Editing a minibinder against a bacterial neutral zinc metallopeptidase

The starting design is a helical minibinder of 65 residues, which rests mainly against the helices of its target, a bacterial neutral zinc metallopeptidase. All structures and binding effects described here are computed estimates that await experimental testing.

Target, possibly one domain of the full protein: MLYVSPMDDAGQPPRFAPTREDIESLALAALSRLPEPFRSHLSNVVLFVEEFADPQVLKEMEIDDPFGLTGLYTGRPVGEAAQTGDLPPTVHLFRRPLLDEWVETGVPLDMLITHVVVHEIGHHFGLSDIDMHVLEDMVTL

Starting binder: SLSRREMQRLVDRALVYAMNIDWKGAEREIRRNVDDPEEREQVRKLVRANLAAILMGLPYDFLLQ

Structure prediction before any mutation:
């Protein structure tokens, strides 16, 4: 995929493949729009953008297709006891699966990234996939 | 059992706890106000649905329906 500047001189969206940094910027912007008190609980959450999930992660989640995982939350939800040496709560975004879904669906990339990162943040607040999936099914995305 | 208005007020109070990831506080509010286990679960579902809706930036009025 070809690298391009995030915006052209006219402020138009890029015509070429977004970078990991572009995705990170969109995800950070999405998190910044969360209302309080949500934002105050994100100070220790790490955002990490990768090309694909590790094969071991895909195997543990019983996902055969590496394009089938766009994001993942790892770590202890806020309010659980932390132990010395615990990894920080982390939202992983997987660039290649995200770009594949973006091309396939035609949804604006910023909206897609927002949806995925906020879904994973739902786990930080103690929501299950079912809790968020039911609401997603009620709205036509 | 609670009236619709009473249910709405309880969900609002419990939701404040849930937004701060204090599910023990939310549960205490629910148990203090509701004895029936089935009604308690209904309140928990409404709290979770409203938390998810707020987090996802959706307009949601949690007791209209």
């Amino acid at each position: 995929m070809l690298y391009v500047s995030p915006m052209d001189d006219a402020g138009q969206p890029p015509r070429f493949a977004p970078t990991r940094e572009d995705i990170e910027s969109l995800a950070l912007a999405a998190l910044s729009r969360l209302p309080e008190p949500f934002r105050s609980h994100l100070s220790n959450v790490v955002l990490f953008v990768e090309e694909f999930a590790d094969p071991q992660v895909l195997k543990e989640m019983e996902i055969d297709d590496p394009f089938g995982l766009t994001g993942l939350y790892t770590g202890r939800p806020v309010g659980e006891a932390a132990q010395t040496g615990d990894l920080p709560p982390t939202v992983h975004l997987f660039r290649r699966p995200l770009l594949d879904e973006w091309v396939e669906t035609g949804v604006p990339l910023d909206m897609l990234i927002t949806h995925v990162v906020v879904h994973e943040i739902g786990h930080h607040f103690g929501l299950s996939d079912i809790d968020m999936h039911v609401l997603e099914d009620m709205v036509t995305l | 059992s609670l009236s619709r208005r009473e249910m709405q007020r309880l969900v609002d109070r419990a939701l404040v706890y849930a937004m701060n990831i204090d599910w023990k506080g939310a549960e205490r509010e629910i148990r203090r106000n509701v004895d029936d286990p089935e009604e308690r679960e209904q309140v928990r579902k409404l709290v979770r649905a409203n938390l998810a809706a707020i987090l996802m930036g959706l307009p949601y009025d949690f007791l209209l329906q």

At the end of binder helix 1, M19 lies against target P37 and F38, while N20 touches P37 and hydrogen-bonds to target H41. Binder I21, in the following loop, and W23, in helix 2, both reach target F125. Helix 3 supplies the rest: R48 forms a salt bridge with target D131, L51, I54 and L55 gather around target F38, and A52, A53 and L58 lie along target M132 and L135.

Each step edits the binder that is best so far, called the incumbent, and is judged against it.

Step 1. The verdict on W23->L is greatly reduced predicted binding. Binder W23 hydrogen-bonds to the backbone of target F125, whereas the leucine variant cannot be placed reliably. Leucine has neither the indole NH nor the broad ring, and either loss could matter. W23 stays.

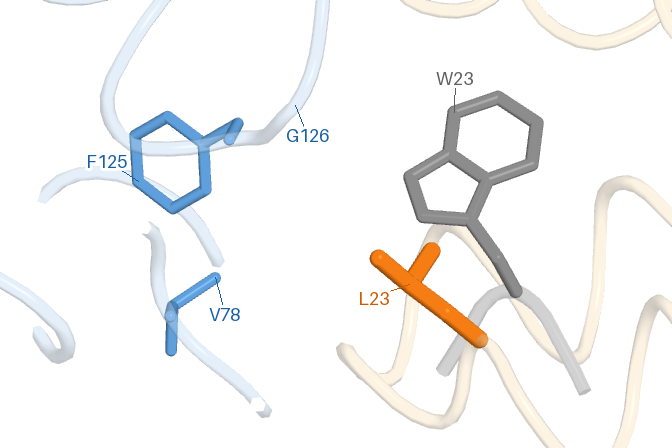
Binder edit W23->L beside target V78, F125 and G126, with the old side chain gray, the new one orange and target residues blue. Throughout, dashed lines are the polar contacts of just the one model drawn; only those that persist from model to model count as bonds in the text.

Step 2. L55->M in the binder is predicted to give a far poorer binder than the incumbent. L55 sits in a hydrophobic patch formed by target L34, F38, V118 and I121; with methionine, no trustworthy arrangement emerges. Both side chains are nonpolar, so the patch may depend on leucine's particular shape. The edit is dropped.

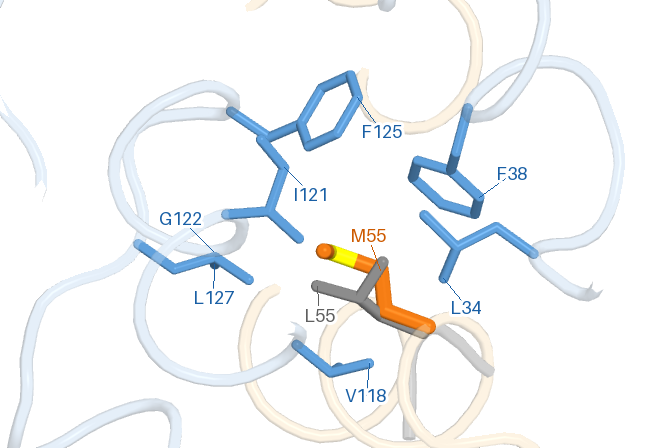
Binder edit L55->M among target L34, F38, V118 and I121.

Step 3. Set against the incumbent, the variant with A49->M and L55->W is expected to bind much more weakly. Binder A49 only grazes target L135, while L55 occupies the hydrophobic patch, and neither replacement has a dependable position. Tryptophan may be too bulky here, but the paired edits prevent assigning blame. Neither is kept.

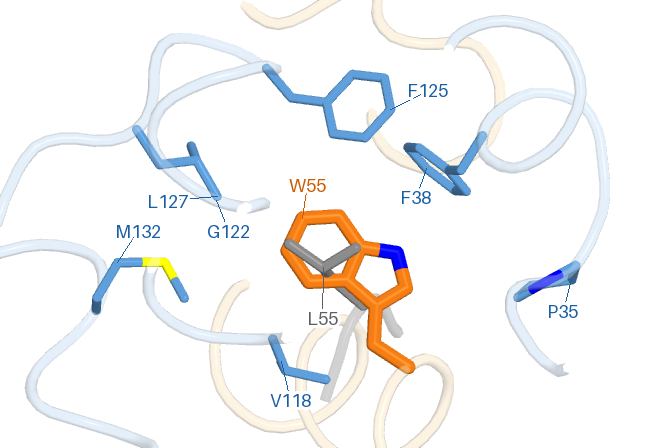
Binder edit L55->W near target P35, F38, V118 and M132.

Step 4. A52->L leaves the design a much weaker binder in the prediction. Binder A52 rests its methyl group on target M132, and the leucine variant's placement is uncertain. Helix 3 may pass too close to the target to admit a larger side chain. Alanine remains.

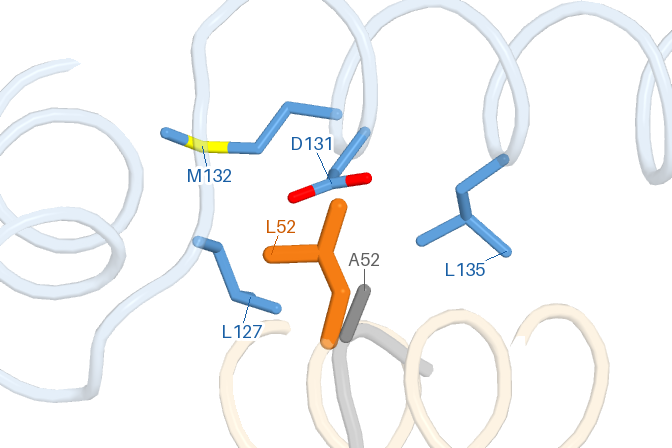
Binder edit A52->L beside target L127, D131, M132 and L135.

Step 5. For L51->I, the computed verdict is sharply reduced binding. Binder L51 nestles against target F38 and L127, but no reliable contacts can be read for isoleucine. The two are isomers, which points to shape: isoleucine branches nearer the backbone and suits a helix somewhat less well. L51 is retained.

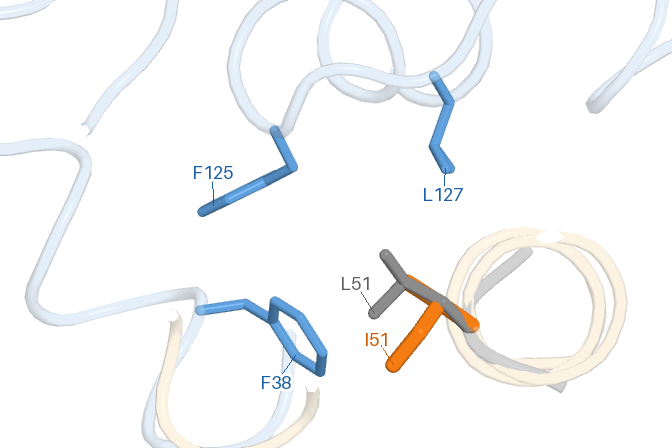
Binder edit L51->I near target F38, F125 and L127.

Step 6. R48->M with L51->N is expected to make a far poorer binder than the incumbent. Binder R48 lies along target L127 and pairs its charge with D131, while L51 covers target F38 and L127. The variant finds no convincing binding mode. Methionine removes the charge and asparagine puts a polar amide at a greasy site, so either could be responsible. Both are discarded.

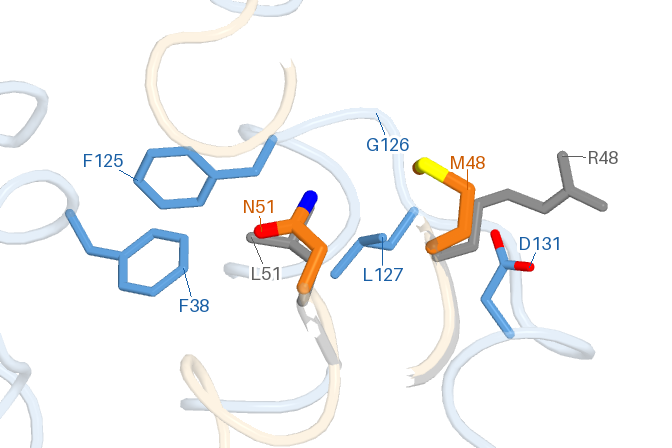
Binder edits R48->M and L51->N with target F38, F125, L127 and D131.

Step 7. Compared with the incumbent, the L55->F variant is modelled as binding much more weakly. Leucine's contacts with target L34, F38, V118 and I121 give way to an unresolved placement. Since flexible methionine and rigid phenylalanine both fare badly, hydrophobicity alone seems insufficient here. L55 stays.

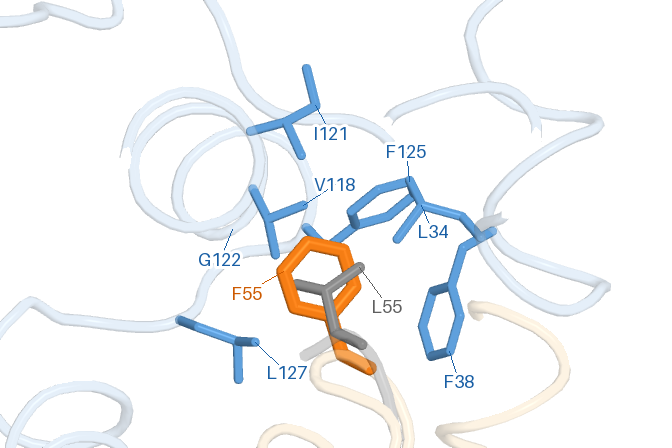
Binder edit L55->F among target L34, F38, V118 and I121.

Step 8. I21->M and R48->Y together leave a far weaker predicted binder. Binder I21 touches target H41, V78 and F125, and R48 holds the salt bridge to target D131; neither new residue can be located with confidence. Tyrosine cannot replace the charge pairing, although the loop edit may also contribute. The incumbent stands.

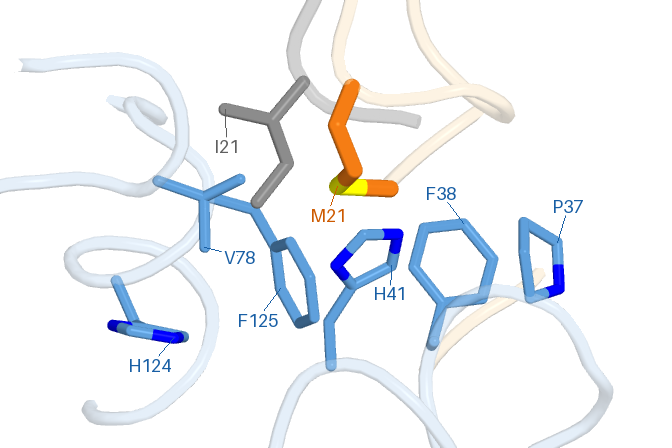
Binder edit I21->M near target H41, V78, H124 and F125.

Step 9. The verdict on P59->V is improved predicted binding. Binder P59 has no consistent contact with the target, whereas V59 packs against target H115 and V118. Contacts also appear nearby: binder M56 meets target L135, binder L58 meets target L34, and binder F62 meets target R33. Proline lacks the backbone NH that a regular helix needs, so replacing it may let the end of helix 3 settle onto the target while adding a nonpolar contact. This variant becomes the incumbent.

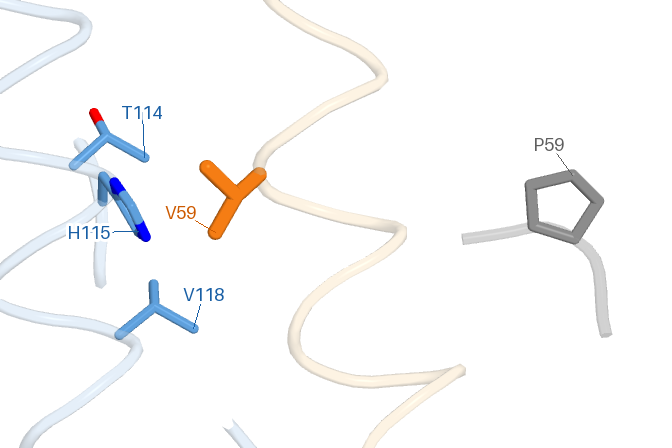
Binder edit P59->V beside target T114, H115 and V118, with the earlier binder superimposed on the variant's pose.

Step 10. A52->L, now in the binder carrying V59, is predicted to give a far poorer binder than the incumbent. Here A52 only brushes target L127, D131, M132 and L135, and the leucine variant again lacks a credible placement. A lightly touching alanine need not have room to grow. The edit is dropped.

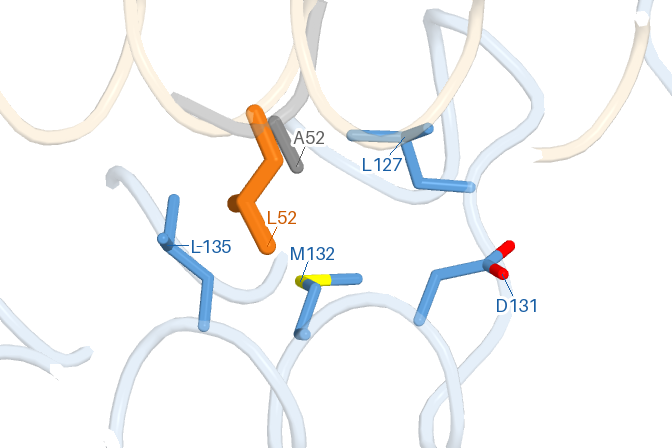
Binder edit A52->L in the V59 background, near target L127, D131, M132 and L135.

Step 11. Against the incumbent, the I21->F variant is computed to bind much more weakly. Binder I21 now contacts target H41, V78, H124 and F125; phenylalanine gives up H124 and adds P37 and F38. Binder A52, A53 and L55 also gain packing, on target L127, L135 and V118 respectively. However, binder M19 loses target F38, and binder N20 loses both target P37 and its hydrogen bond to H41. The ring appears to displace neighbours whose contacts matter more than its own, and it is not kept.

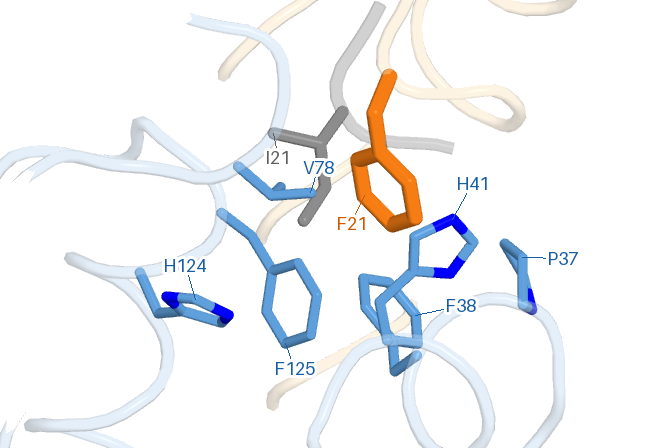
Binder edit I21->F among target P37, F38, H41, V78 and F125.

Step 12. L58->W leaves the design about as good a binder as before, by prediction. Binder L58 touches target L34 and P35, and tryptophan extends this to R33, T114 and V118. Binder L55 gains target V118 and binder M56 gains V118 and H119, while binder F62 loses target R33. The contacts do not explain why this broader footprint brings no clear benefit. The incumbent keeps L58.

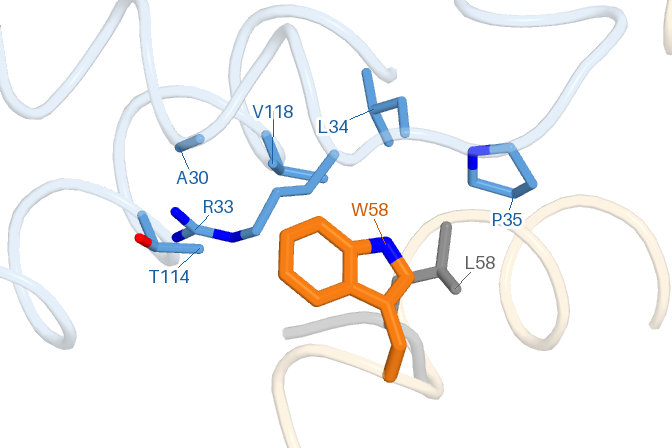
Binder edit L58->W beside target R33, L34, P35, T114 and V118.

Step 13. On G57->V, the verdict is greatly reduced computed binding. Binder G57 scarcely reaches target L135, and the valine variant has no well-defined position on the target. So faint a contact explains little; perhaps a branched side chain disturbs the binder's own packing. Glycine stays.

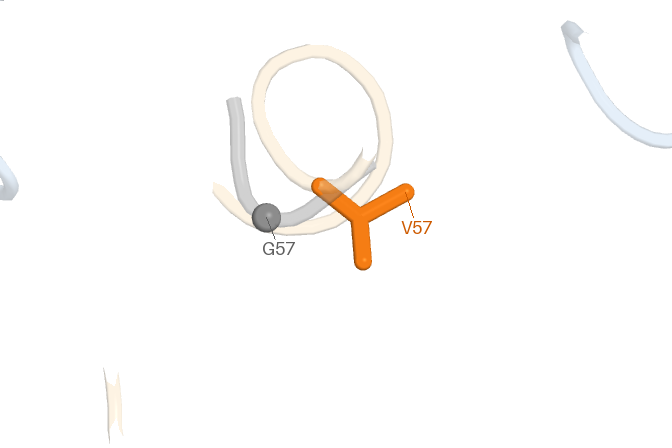
Binder edit G57->V, with no target residue near enough to be drawn.

Step 14. M19->E with Y60->R is predicted to yield a much poorer binder than the incumbent. Binder M19 packs against target P37 and F38, but glutamate merely skims them, along with H41 and F125. Binder Y60 lightly touches target V139, and arginine finds no steady partner. Placing a charge against a nonpolar patch is a plausible cause, though neither edit is tested alone. Both are dropped.

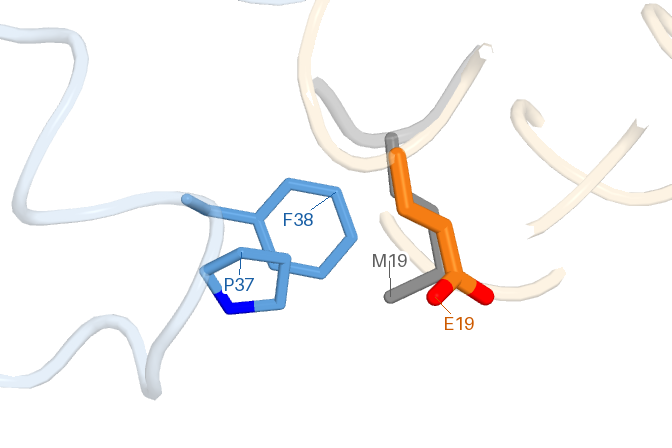
Binder edit M19->E next to target P37 and F38.

Step 15. Relative to the incumbent, the I21->G variant is expected to bind more tightly. Isoleucine's packing on target H41, V78, H124 and F125 becomes a glancing approach to V78, G79 and F125, and binder L58 loses target L34. Lost contacts do not explain a gain. Glycine may let the loop turn more easily or give its neighbours room, which would also fit the poor results with phenylalanine and, less directly, methionine. G21 joins V59 in the incumbent.

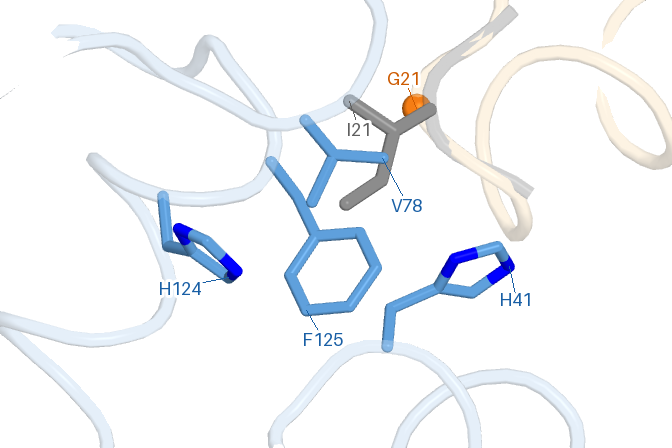
Binder edit I21->G near target H41, V78, H124 and F125.

Step 16. F62->L and L63->V together leave a stronger predicted binder. Binder F62 lies against target R33 and L34; leucine keeps both, adds T114, and forms a backbone hydrogen bond to R33. Binder L63 touches target M111, and valine reaches D110 and T114 as well. Binder M56 and Y60 also gain target V118 and M111 respectively. Smaller nonpolar side chains may let the helix end sit closer, but the credit belongs to the pair. Both enter the incumbent.

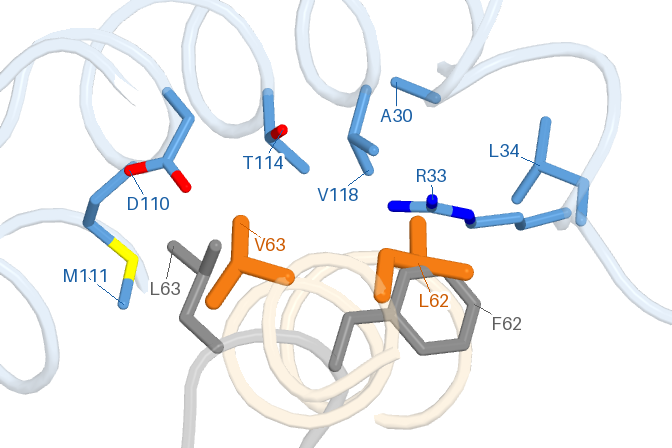
Binder edits F62->L and L63->V beside target R33, L34, D110, M111 and T114.

Step 17. The verdict on I54->R with L55->V is severely reduced predicted binding. Both original residues press against target F38. Arginine hardly reaches it, while valine keeps it and adds target L127. Binder A52 and L58 gain target L127 and L34, but binder R48, M56 and V59 lose target L127, V118 and T114 respectively. A charge beside F38, a shorter side chain at 55, or both may shift helix 3. Neither edit is kept.

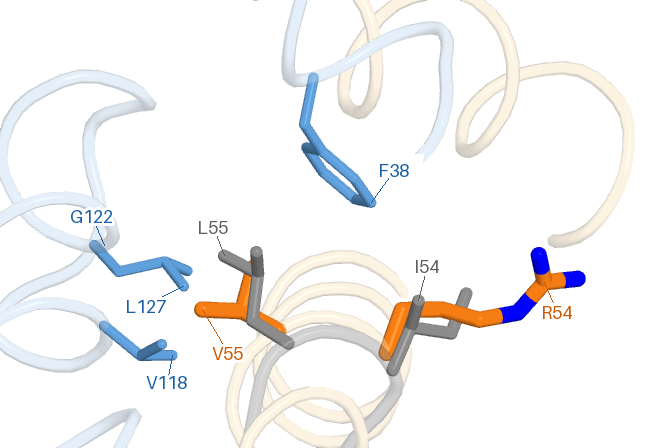
Binder edits I54->R and L55->V near target F38, V118, G122 and L127.

The best design overall is the incumbent from step 16, carrying I21->G, P59->V, F62->L and L63->V. It is predicted to bind far better than the start, and its interface is modelled with confidence.

Final binder: SLSRREMQRLVDRALVYAMNGDWKGAEREIRRNVDDPEEREQVRKLVRANLAAILMGLVYDLVLQ

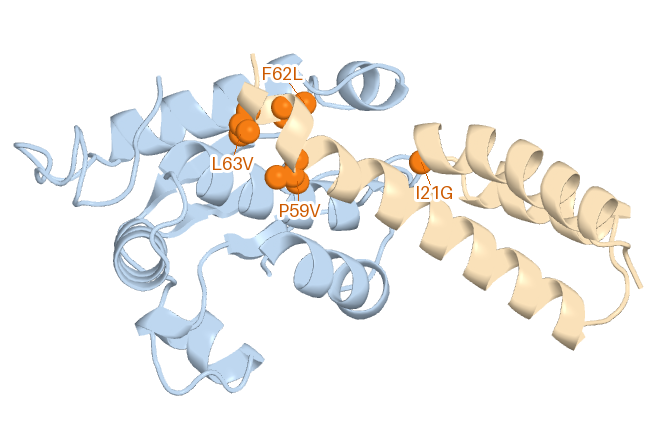
The whole final complex, with the target pale blue, the binder pale orange and the side chains that differ from the start as orange spheres.

Against this target, the predictions favor a closely fitted nonpolar cluster around target F38, built from binder M19, L51, I54 and L55, with leucine preferred at 51 and 55. Polar contacts flank it: the amide of binder N20 with target H41, binder W23 with the backbone of target F125, and the positive charge of binder R48 with target D131. Small residues are favored at binder positions 21, 52 and 57.

At the end of helix 3, the predictions favor modest aliphatic side chains: valine in place of proline at 59, facing target T114, H115 and V118, and the L62 and V63 pair, facing target R33, L34, D110, M111 and T114. Binder M56 and Y60 add packing, and position 58 accepts leucine or tryptophan. The predictions disfavor extra bulk at 21, 52, 55 or 57, and the loss of W23. On the weaker evidence of paired edits, they also argue against removing R48 or putting polar or charged side chains into the cluster around target F38.